Client: Which surface does this nanobody cover on its target, the cellobiose-specific IIA component of a Bacillota PTS system?

The target sequence is: MEGIELICFKMISHCGSAKSSFIESLEESRNGHFDKAQHLIRSGNDELTRGHKYHAELLTQEANNNLDAISLLLIHAEDQLMNTETVKIMAEEFLENYKMKSCSEVETV

The starting nanobody is: QVQLVESGGGLVQAGGSLRLSCAASGSISASFIVGWYRQAPGKQRELVAAISEQGLTLYADSVKGRFTLSRDNAKNTVYLQMNSLKPEDTAVYYCNVEDDEDYWGQGTQVTVSS

Predicted starting complex, target first:
């Protein structure tokens, strides 16, 4: 059974990897590399799924009364998960926005 | 399938140093987490140190300041530099790679004589 500190470490690590992929997808979307941007979003989603796996382990520990006190590490793990979900939404919306913008520009030329 | 090759264990006098390495091969994601665990006779396996893809590290209190974990992503290899070794560090050291599943090495013996 993994300790709470290790679970939080793994959550933060996978969320960080997911966020990096989503942020890179924003750059690729802006530059018109839509297939690459979509690959990066899928990669980020895979990492985020792993983050949620460890979040589920954390919730199990709470349900079993194994969380004694709230620590800054625990709060940080939770805020990274939520922050990464927000970045995911933005990456998806901007990909669609840049695709539409690119299509409109081609049609006017 | 992930394969792990550990090396660097051995016999050393107290106060000495060893460097363990864990080389991973096969189908690994670029974002895998590597942990070092150890198990002394009659004890449960315990976390020694872990390192993320981004280079974030976590150390057990018993090894902080003495052990340093690093990774070479180009070689898919993680290094555990163990300094100021104590007899209490005597154990079999296992490399763990976290991906969709946990992968474990065969273990390498570290023996610290007084």
């Amino acid at each position: 059974m993994e300790g709470i500190e290790l679970i939080c470490f793994k959550m933060i690590s996978h969320c960080g990897s997911a966020k990096s992929s989503f942020i890179e997808s924003l750059e690729e979307s802006r530059n018109g590399h839509f297939d690459k941007a979509q690959h990066l979003i899928r990669s980020g989603n895979d990492e985020l799924t792993r983050g949620h796996k460890y979040h589920a382990e954390l919730l199990t520990q709470e349900a079993n009364n194994n969380l004694d006190a709230i620590s800054l590490l625990l709060i940080h793990a939770e805020d990274q998960l939520m922050n990464t979900e927000t970045v995911k939404i933005m990456a998806e919306e901007f990909l669609e926005n840049y695709k539409m913008k690119s299509c409109s520009e081609v049609e006017t030329v | 399938q992930v394969q792990l090759v550990e090396s660097g264990g051995g016999l050393v006098q107290a106060g000495g140093s060893l460097r363990l390495s864990c080389a991973a091969s096969g189908s690994i994601s670029a974002s895998f987490i590597v942990g070092w665990y150890r198990q002394a006779p009659g004890k449960q396996r315990e976390l020694v140190a872990a390192i993320s893809e981004q280079g974030l590290t976590l150390y057990a209190d018993s090894v902080k300041g003495r052990f340093t974990l690093s990774r070479d992503n180009a070689k898919n290899t993680v290094y555990l530099q163990m300094n100021s070794l104590k007899p209490e560090d005597t154990a079999v050291y296992y490399c763990n790679v976290e991906d969709d599943e946990d992968y474990w090495g065969q273990g390498t013996q570290v023996t610290v004589s007084s």

Consultant: It covers a helical face with a hydrophobic patch at target Leu6 and Phe9 and a polar stretch including Ser13, His14, Glu47 and Arg50. Numbering is sequential along each chain, with no antibody scheme. All structures and outcomes here come from computation rather than experiment.

Client: How does p.Ile33Trp fare in the binder's CDR1?

Consultant: Ile33 rests against target Lys10, Ser13 and His14. Predicted affinity is far lower than for the baseline, meaning the best design so far. No reliable binding arrangement emerges, perhaps because tryptophan is too bulky for this space. Isoleucine stays.

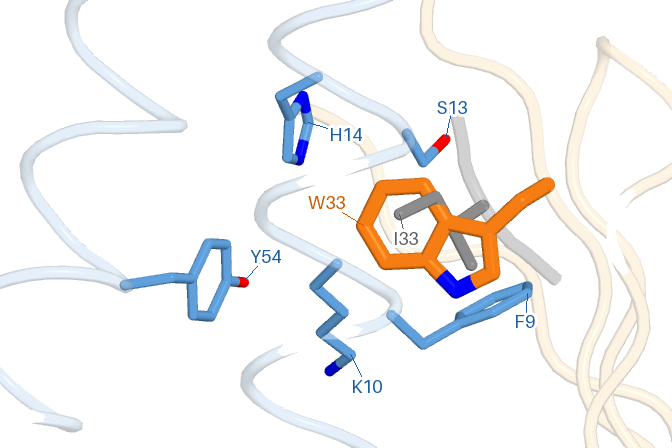
Binder p.Ile33Trp, old side chain gray and new orange, with target Lys10, Ser13 and His14 in blue. Only one of the repeated predictions is pictured each time, with dashes for its possible hydrogen bonds; some don't hold up in repeat predictions, and the text doesn't count them.

Client: What about p.Ser52Asn with p.Asp100Glu?

Consultant: Binder Ser52, in CDR2, grazes target Phe9 and Ser13, while Asp100, in CDR3, forms a salt bridge with target Arg50. Predicted affinity is essentially unchanged, so neither change is kept. Asn52 packs against both neighbours and hydrogen-bonds to Ser13, but Glu100 loses the salt bridge. Gain and loss may cancel.

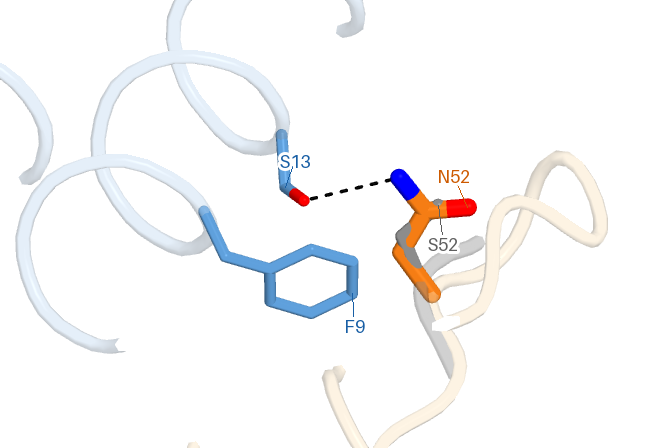
Binder p.Ser52Asn with target Phe9 and Ser13.

Client: And p.Leu56Ser, in CDR2?

Consultant: Leu56 lies against target Phe9. Serine comes out ahead in the prediction and joins the baseline. It only brushes Phe9, but binder Ser52 now packs there and binder Glu53 hydrogen-bonds to target Ser13, although binder Ser31 releases target Glu47. A smaller residue may let the loop settle differently.

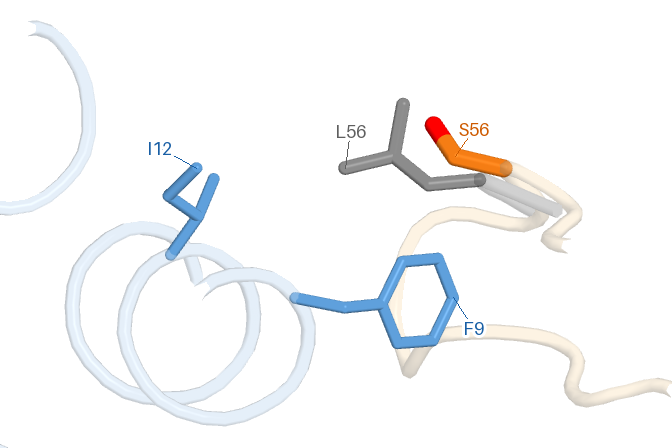
Binder p.Leu56Ser with target Phe9 and Ile12.

Client: What happens with p.Phe32Tyr and p.Asp100Tyr together?

Consultant: Phe32, in CDR1, has no stable target contact, and Asp100 pairs with target Arg50. Predicted affinity is higher, and both changes carry forward. Tyr100 lies against Arg50, which Tyr32 skims. Binder Ser31 gains hydrogen bonds to target Glu47 and Arg50, and binder Glu98 a backbone bond to Arg50. An aromatic ring plausibly suits arginine's flat charged group, but this trial cannot credit either change alone.

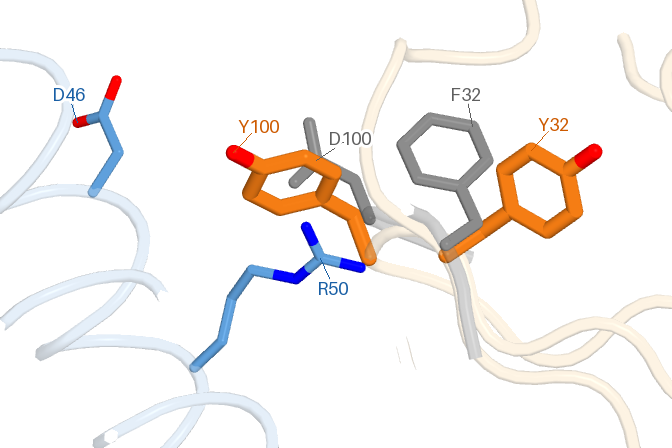
Binder p.Asp100Tyr and p.Phe32Tyr with target Asp46 and Arg50.

Client: How about p.Leu58Ile, in CDR2?

Consultant: Leu58 sits against target Glu5, Leu6 and Phe9. The prediction is about level, so leucine stays. Isoleucine gives up Glu5 but still covers Leu6 and Phe9, suggesting that the hydrophobic pair matters more.

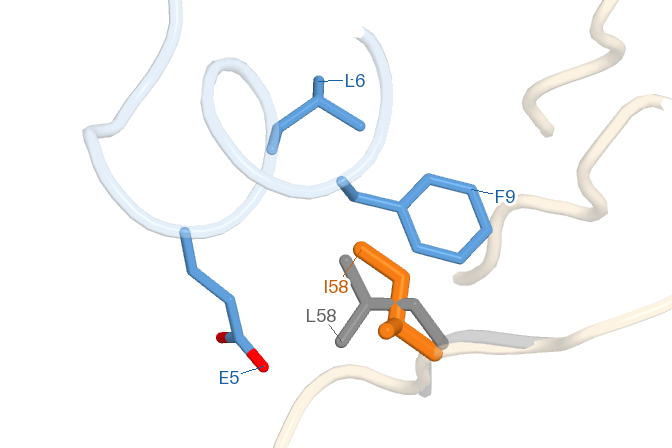
Binder p.Leu58Ile with target Glu5, Leu6 and Phe9.

Client: And p.Leu58Trp, replacing that same leucine on the patch?

Consultant: It comes out far behind in the prediction and is dropped. Tryptophan touches the same target residues as leucine, but binder Asp61 approaches the like-charged target Glu5, and binder Ser31 and Glu53 lose hydrogen bonds. The large ring probably displaces the binder.

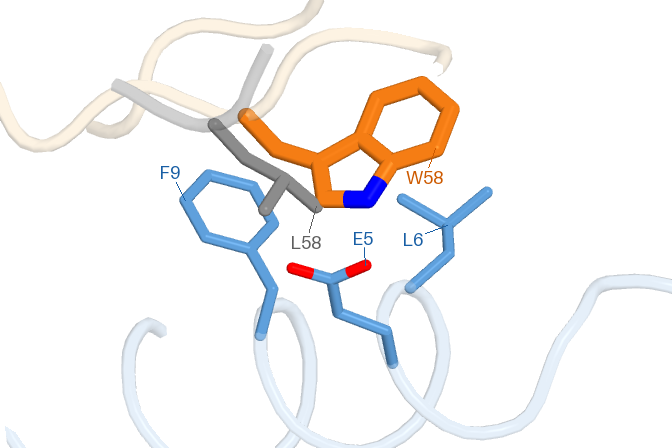
Binder p.Leu58Trp with target Glu5, Leu6 and Phe9.

Client: What does p.Asp99Tyr do in CDR3?

Consultant: Asp99 makes a salt bridge with target Arg50. With tyrosine, predicted affinity is higher, giving a new baseline. Tyr99 hardly meets Arg50, yet binder Ser31 gains a backbone hydrogen bond to target Glu47, and binder Tyr100 bonds to target Asp46. Binder Glu53 loses its bonds to target Ser13 and His14. The benefit seems indirect, possibly through how the loops sit.

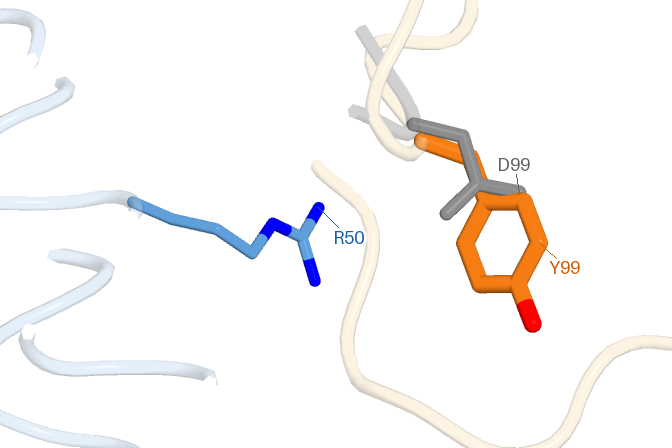
Binder p.Asp99Tyr with target Arg50.

Client: What about p.Glu53Leu, in CDR2?

Consultant: Glu53 now just grazes target Ser17. Predicted affinity is much lower with leucine, so glutamate remains. Leu53 brushes target Ser13 and Ser17, while binder Ser31 loses its backbone bonds and binder Tyr100 its bond to target Asp46. A hydrophobic side chain may fit poorly beside these polar serines.

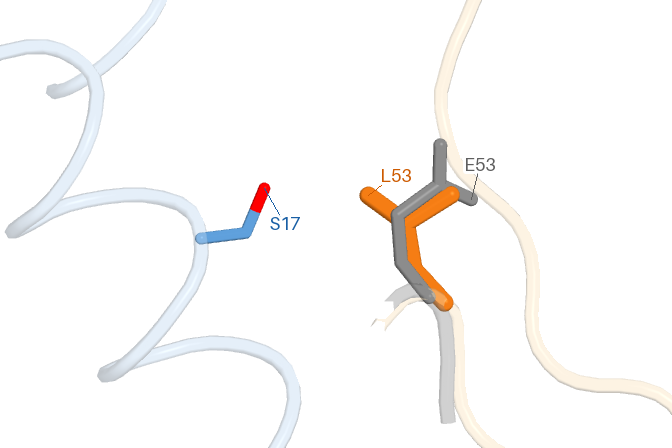
Binder p.Glu53Leu with target Ser17.

Client: And p.Tyr99Gln?

Consultant: Tyr99 touches target Arg50 only lightly. Glutamine falls far behind in the prediction and is discarded. Its own contact is just as light, but binder Ser31 loses its bonds to target Glu47 and Arg50 as binder Glu53 regains those to target Ser13 and His14. Tyrosine may help position the neighbouring CDR1.

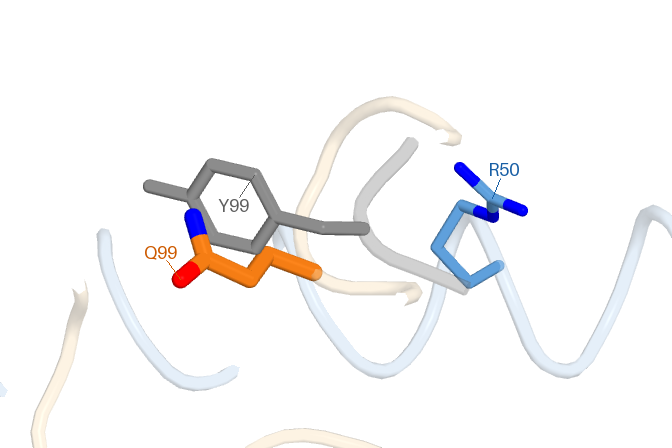
Binder p.Tyr99Gln with target Arg50.

Client: What does the reversal p.Ser56Leu give?

Consultant: Ser56 skims target Phe9. Predicted affinity is about the same, and serine is retained. Leucine packs against Phe9 again, while binder Ser52 shifts to target Ser13. Serine's earlier advantage apparently depends on the surrounding sequence.

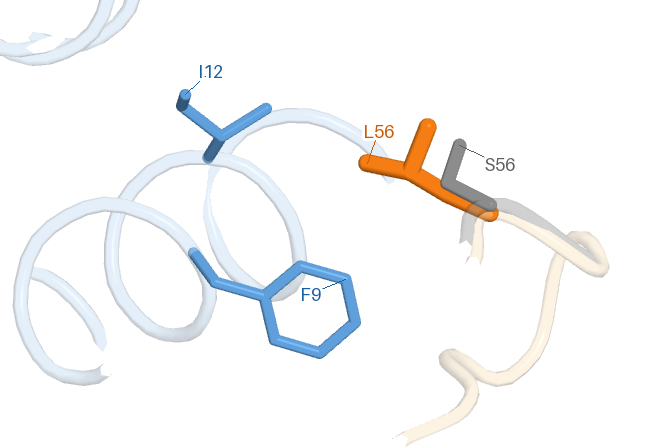
Binder p.Ser56Leu with target Phe9 and Ile12.

Client: How does p.Ile51Phe do, in CDR2?

Consultant: Ile51 has marginal contact with target Phe9. The change comes out behind in the prediction and is not kept. Phe51 adds no direct packing, and binder Ser31 loses its hydrogen bonds, though binder Tyr37 reaches target Leu6. The extra bulk may reshape the binding face.

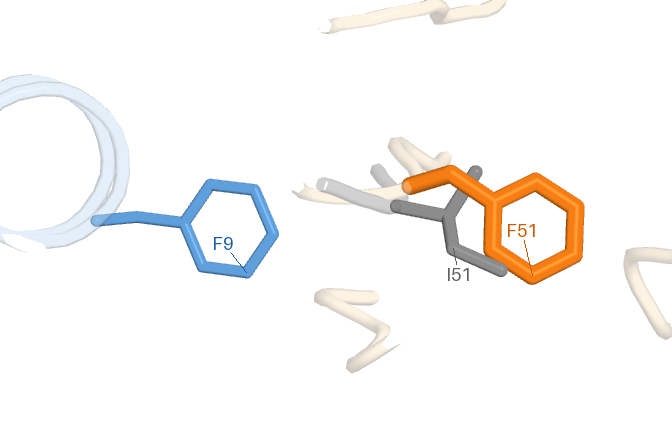
Binder p.Ile51Phe with target Phe9.

Client: What about p.Ser52Asn alone?

Consultant: In this baseline, Ser52 rests on target Phe9. Predicted affinity is far lower, so serine stays. Asparagine adds packing and a hydrogen bond at target Ser13, but binder Ser31 loses its backbone bonds, and binder Glu98 switches its salt bridge from target Arg50 to Lys10. Since the earlier pair containing Asn52 is neutral, the cost may lie in disturbing an arrangement the starting design lacks.

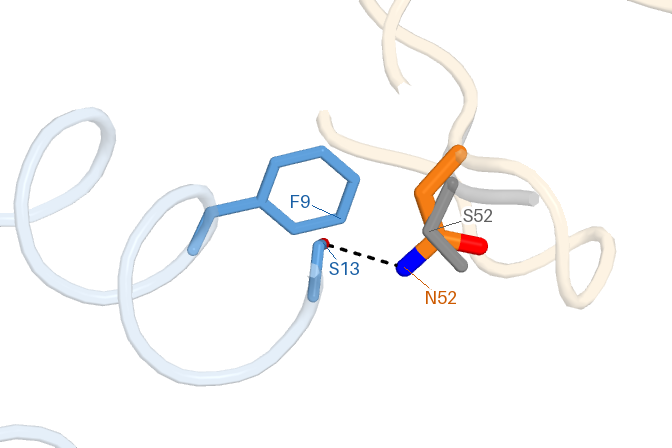
Binder p.Ser52Asn with target Phe9 and Ser13.

Client: And p.Ala30Pro with p.Leu58Phe?

Consultant: Binder Ala30, in CDR1, brushes target Glu47 and Arg50, and binder Leu58 covers target Glu5, Leu6 and Phe9. The pair lands far behind in the prediction and is dropped. Phe58 keeps those partners, Pro30 has no lasting contact, and binder Ser31 loses its bonds. Proline's rigidity, the ring's bulk or both could be responsible.

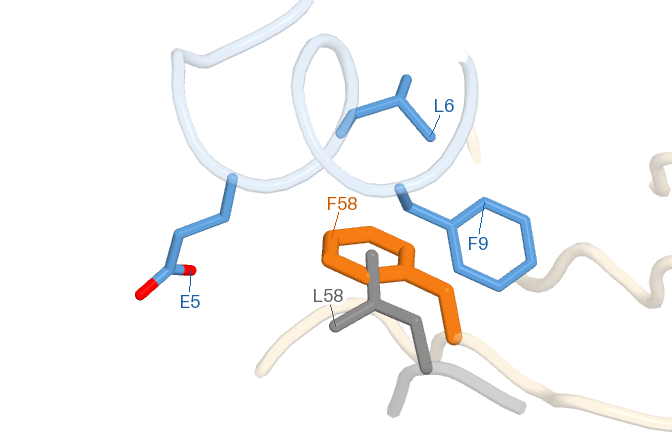
Binder p.Leu58Phe with target Glu5, Leu6 and Phe9.

Client: What happens with p.Ile51Leu?

Consultant: Ile51, again, scarcely reaches target Phe9. Predicted affinity is lower, and the baseline stands. Leucine's contact is equally faint, and binder Ser31 loses its bonds while binder Glu53 gains others. Leucine matches isoleucine in size, so shape probably explains both results here better than bulk does.

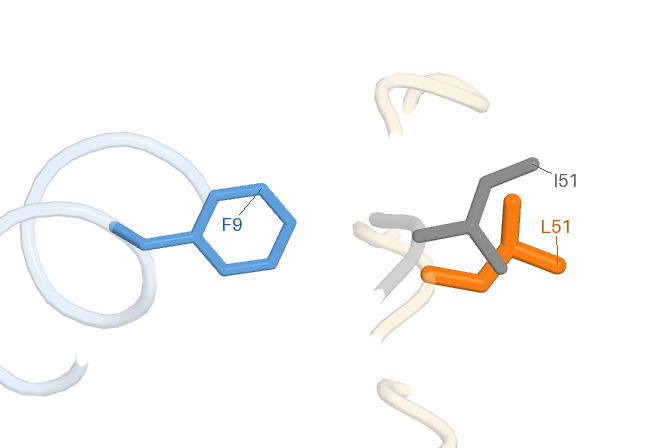
Binder p.Ile51Leu with target Phe9.

Client: How about p.Ser31Thr with p.Ser52Asn?

Consultant: Binder Ser31 hydrogen-bonds to target Glu47 and Arg50, and binder Ser52 lies on target Phe9. This trial gives much lower predicted affinity, so neither change is adopted. Thr31 still bonds to Glu47 but lacks the backbone bonds, Asn52 bonds to target Ser13, and binder Tyr100 leaves target Asp46. Asn52 alone causes a large drop, so threonine's share is unknown.

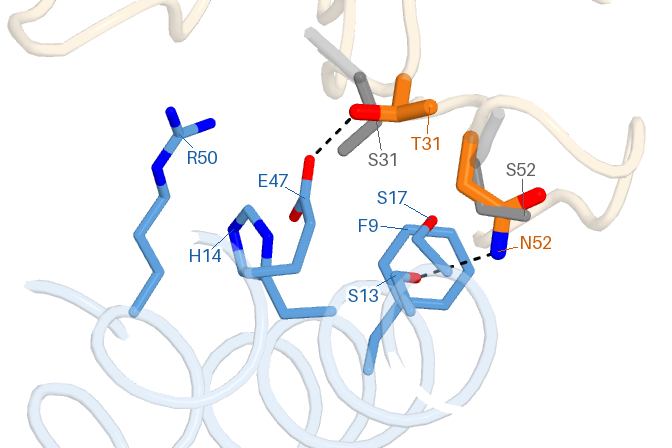
Binder p.Ser31Thr and p.Ser52Asn with target Phe9, Ser13, Glu47 and Arg50.

Client: And p.Tyr99Ser?

Consultant: Tyr99 has only its glancing contact with target Arg50. Serine comes out far behind in the prediction and is set aside. It gains a backbone hydrogen bond to Arg50, but binder Ser31 loses its bonds to target Glu47. As with glutamine, a supporting role for the ring seems likely.

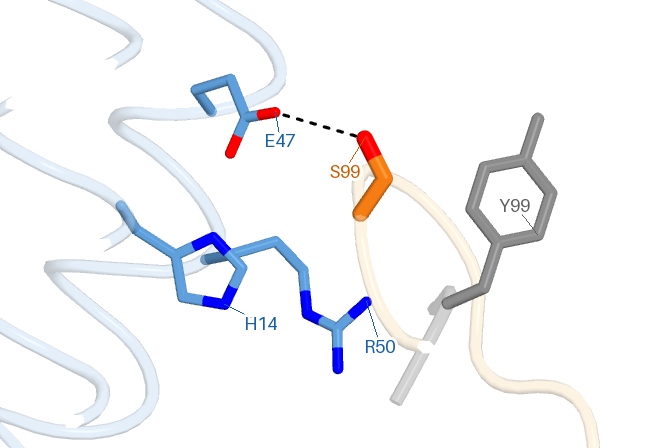
Binder p.Tyr99Ser with target His14, Glu47 and Arg50.

Client: What about p.Tyr100Met?

Consultant: Tyr100 packs against target Asp46 and Arg50 and hydrogen-bonds to Asp46. Predicted affinity is lower with methionine, so tyrosine stays. Met100 merely grazes Arg50, and binder Ser31 loses its bonds. A flexible chain presumably cannot replace the flat ring and its hydroxyl.

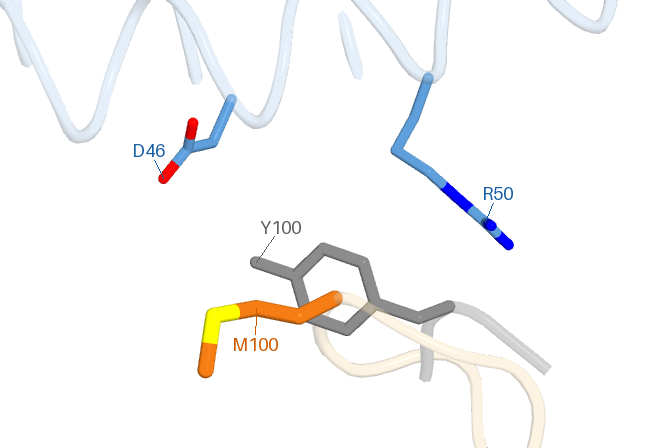
Binder p.Tyr100Met with target Asp46 and Arg50.

Client: Which design is best overall?

Consultant: The one carrying p.Phe32Tyr, p.Leu56Ser, p.Asp99Tyr and p.Asp100Tyr. Its predicted affinity is far higher than the starting design's, and its interface is modelled with confidence.

Its sequence is: QVQLVESGGGLVQAGGSLRLSCAASGSISASYIVGWYRQAPGKQRELVAAISEQGSTLYADSVKGRFTLSRDNAKNTVYLQMNSLKPEDTAVYYCNVEYYEDYWGQGTQVTVSS

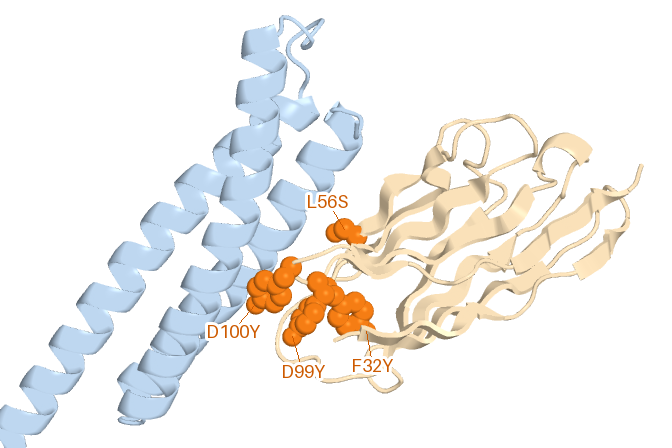
The whole final complex, target pale blue and binder pale orange, with side chains that differ from the start as orange spheres.

Client: So what does this target want from a binder?

Consultant: The predictions favor compact side chains over target Leu6 and Phe9, supplied by binder Leu47, Ala50, Ser52 and either leucine or isoleucine at 58. Binder Ile33 fits against target Lys10, Ser13 and His14. Polar partners complete the middle: binder Gln54 bonds to target Ser17, and binder Glu98 to target His14, Tyr54 and Arg50.

Around target Asp46, Glu47 and Arg50, they favor tyrosines at binder positions 99 and 100, even at the cost of the aspartates' salt bridges, with binder Ser31 bonding through both backbone and side chain. Most setbacks coincide with lost Ser31 bonds.

They disfavor tryptophan at binder positions 33 and 58 and, in the final setting, asparagine at 52. They also argue against treating binder Ile51, Glu53 and Tyr99 as free positions just because they hardly touch the target. A new local contact is worth judging by what happens to the rest of the interface.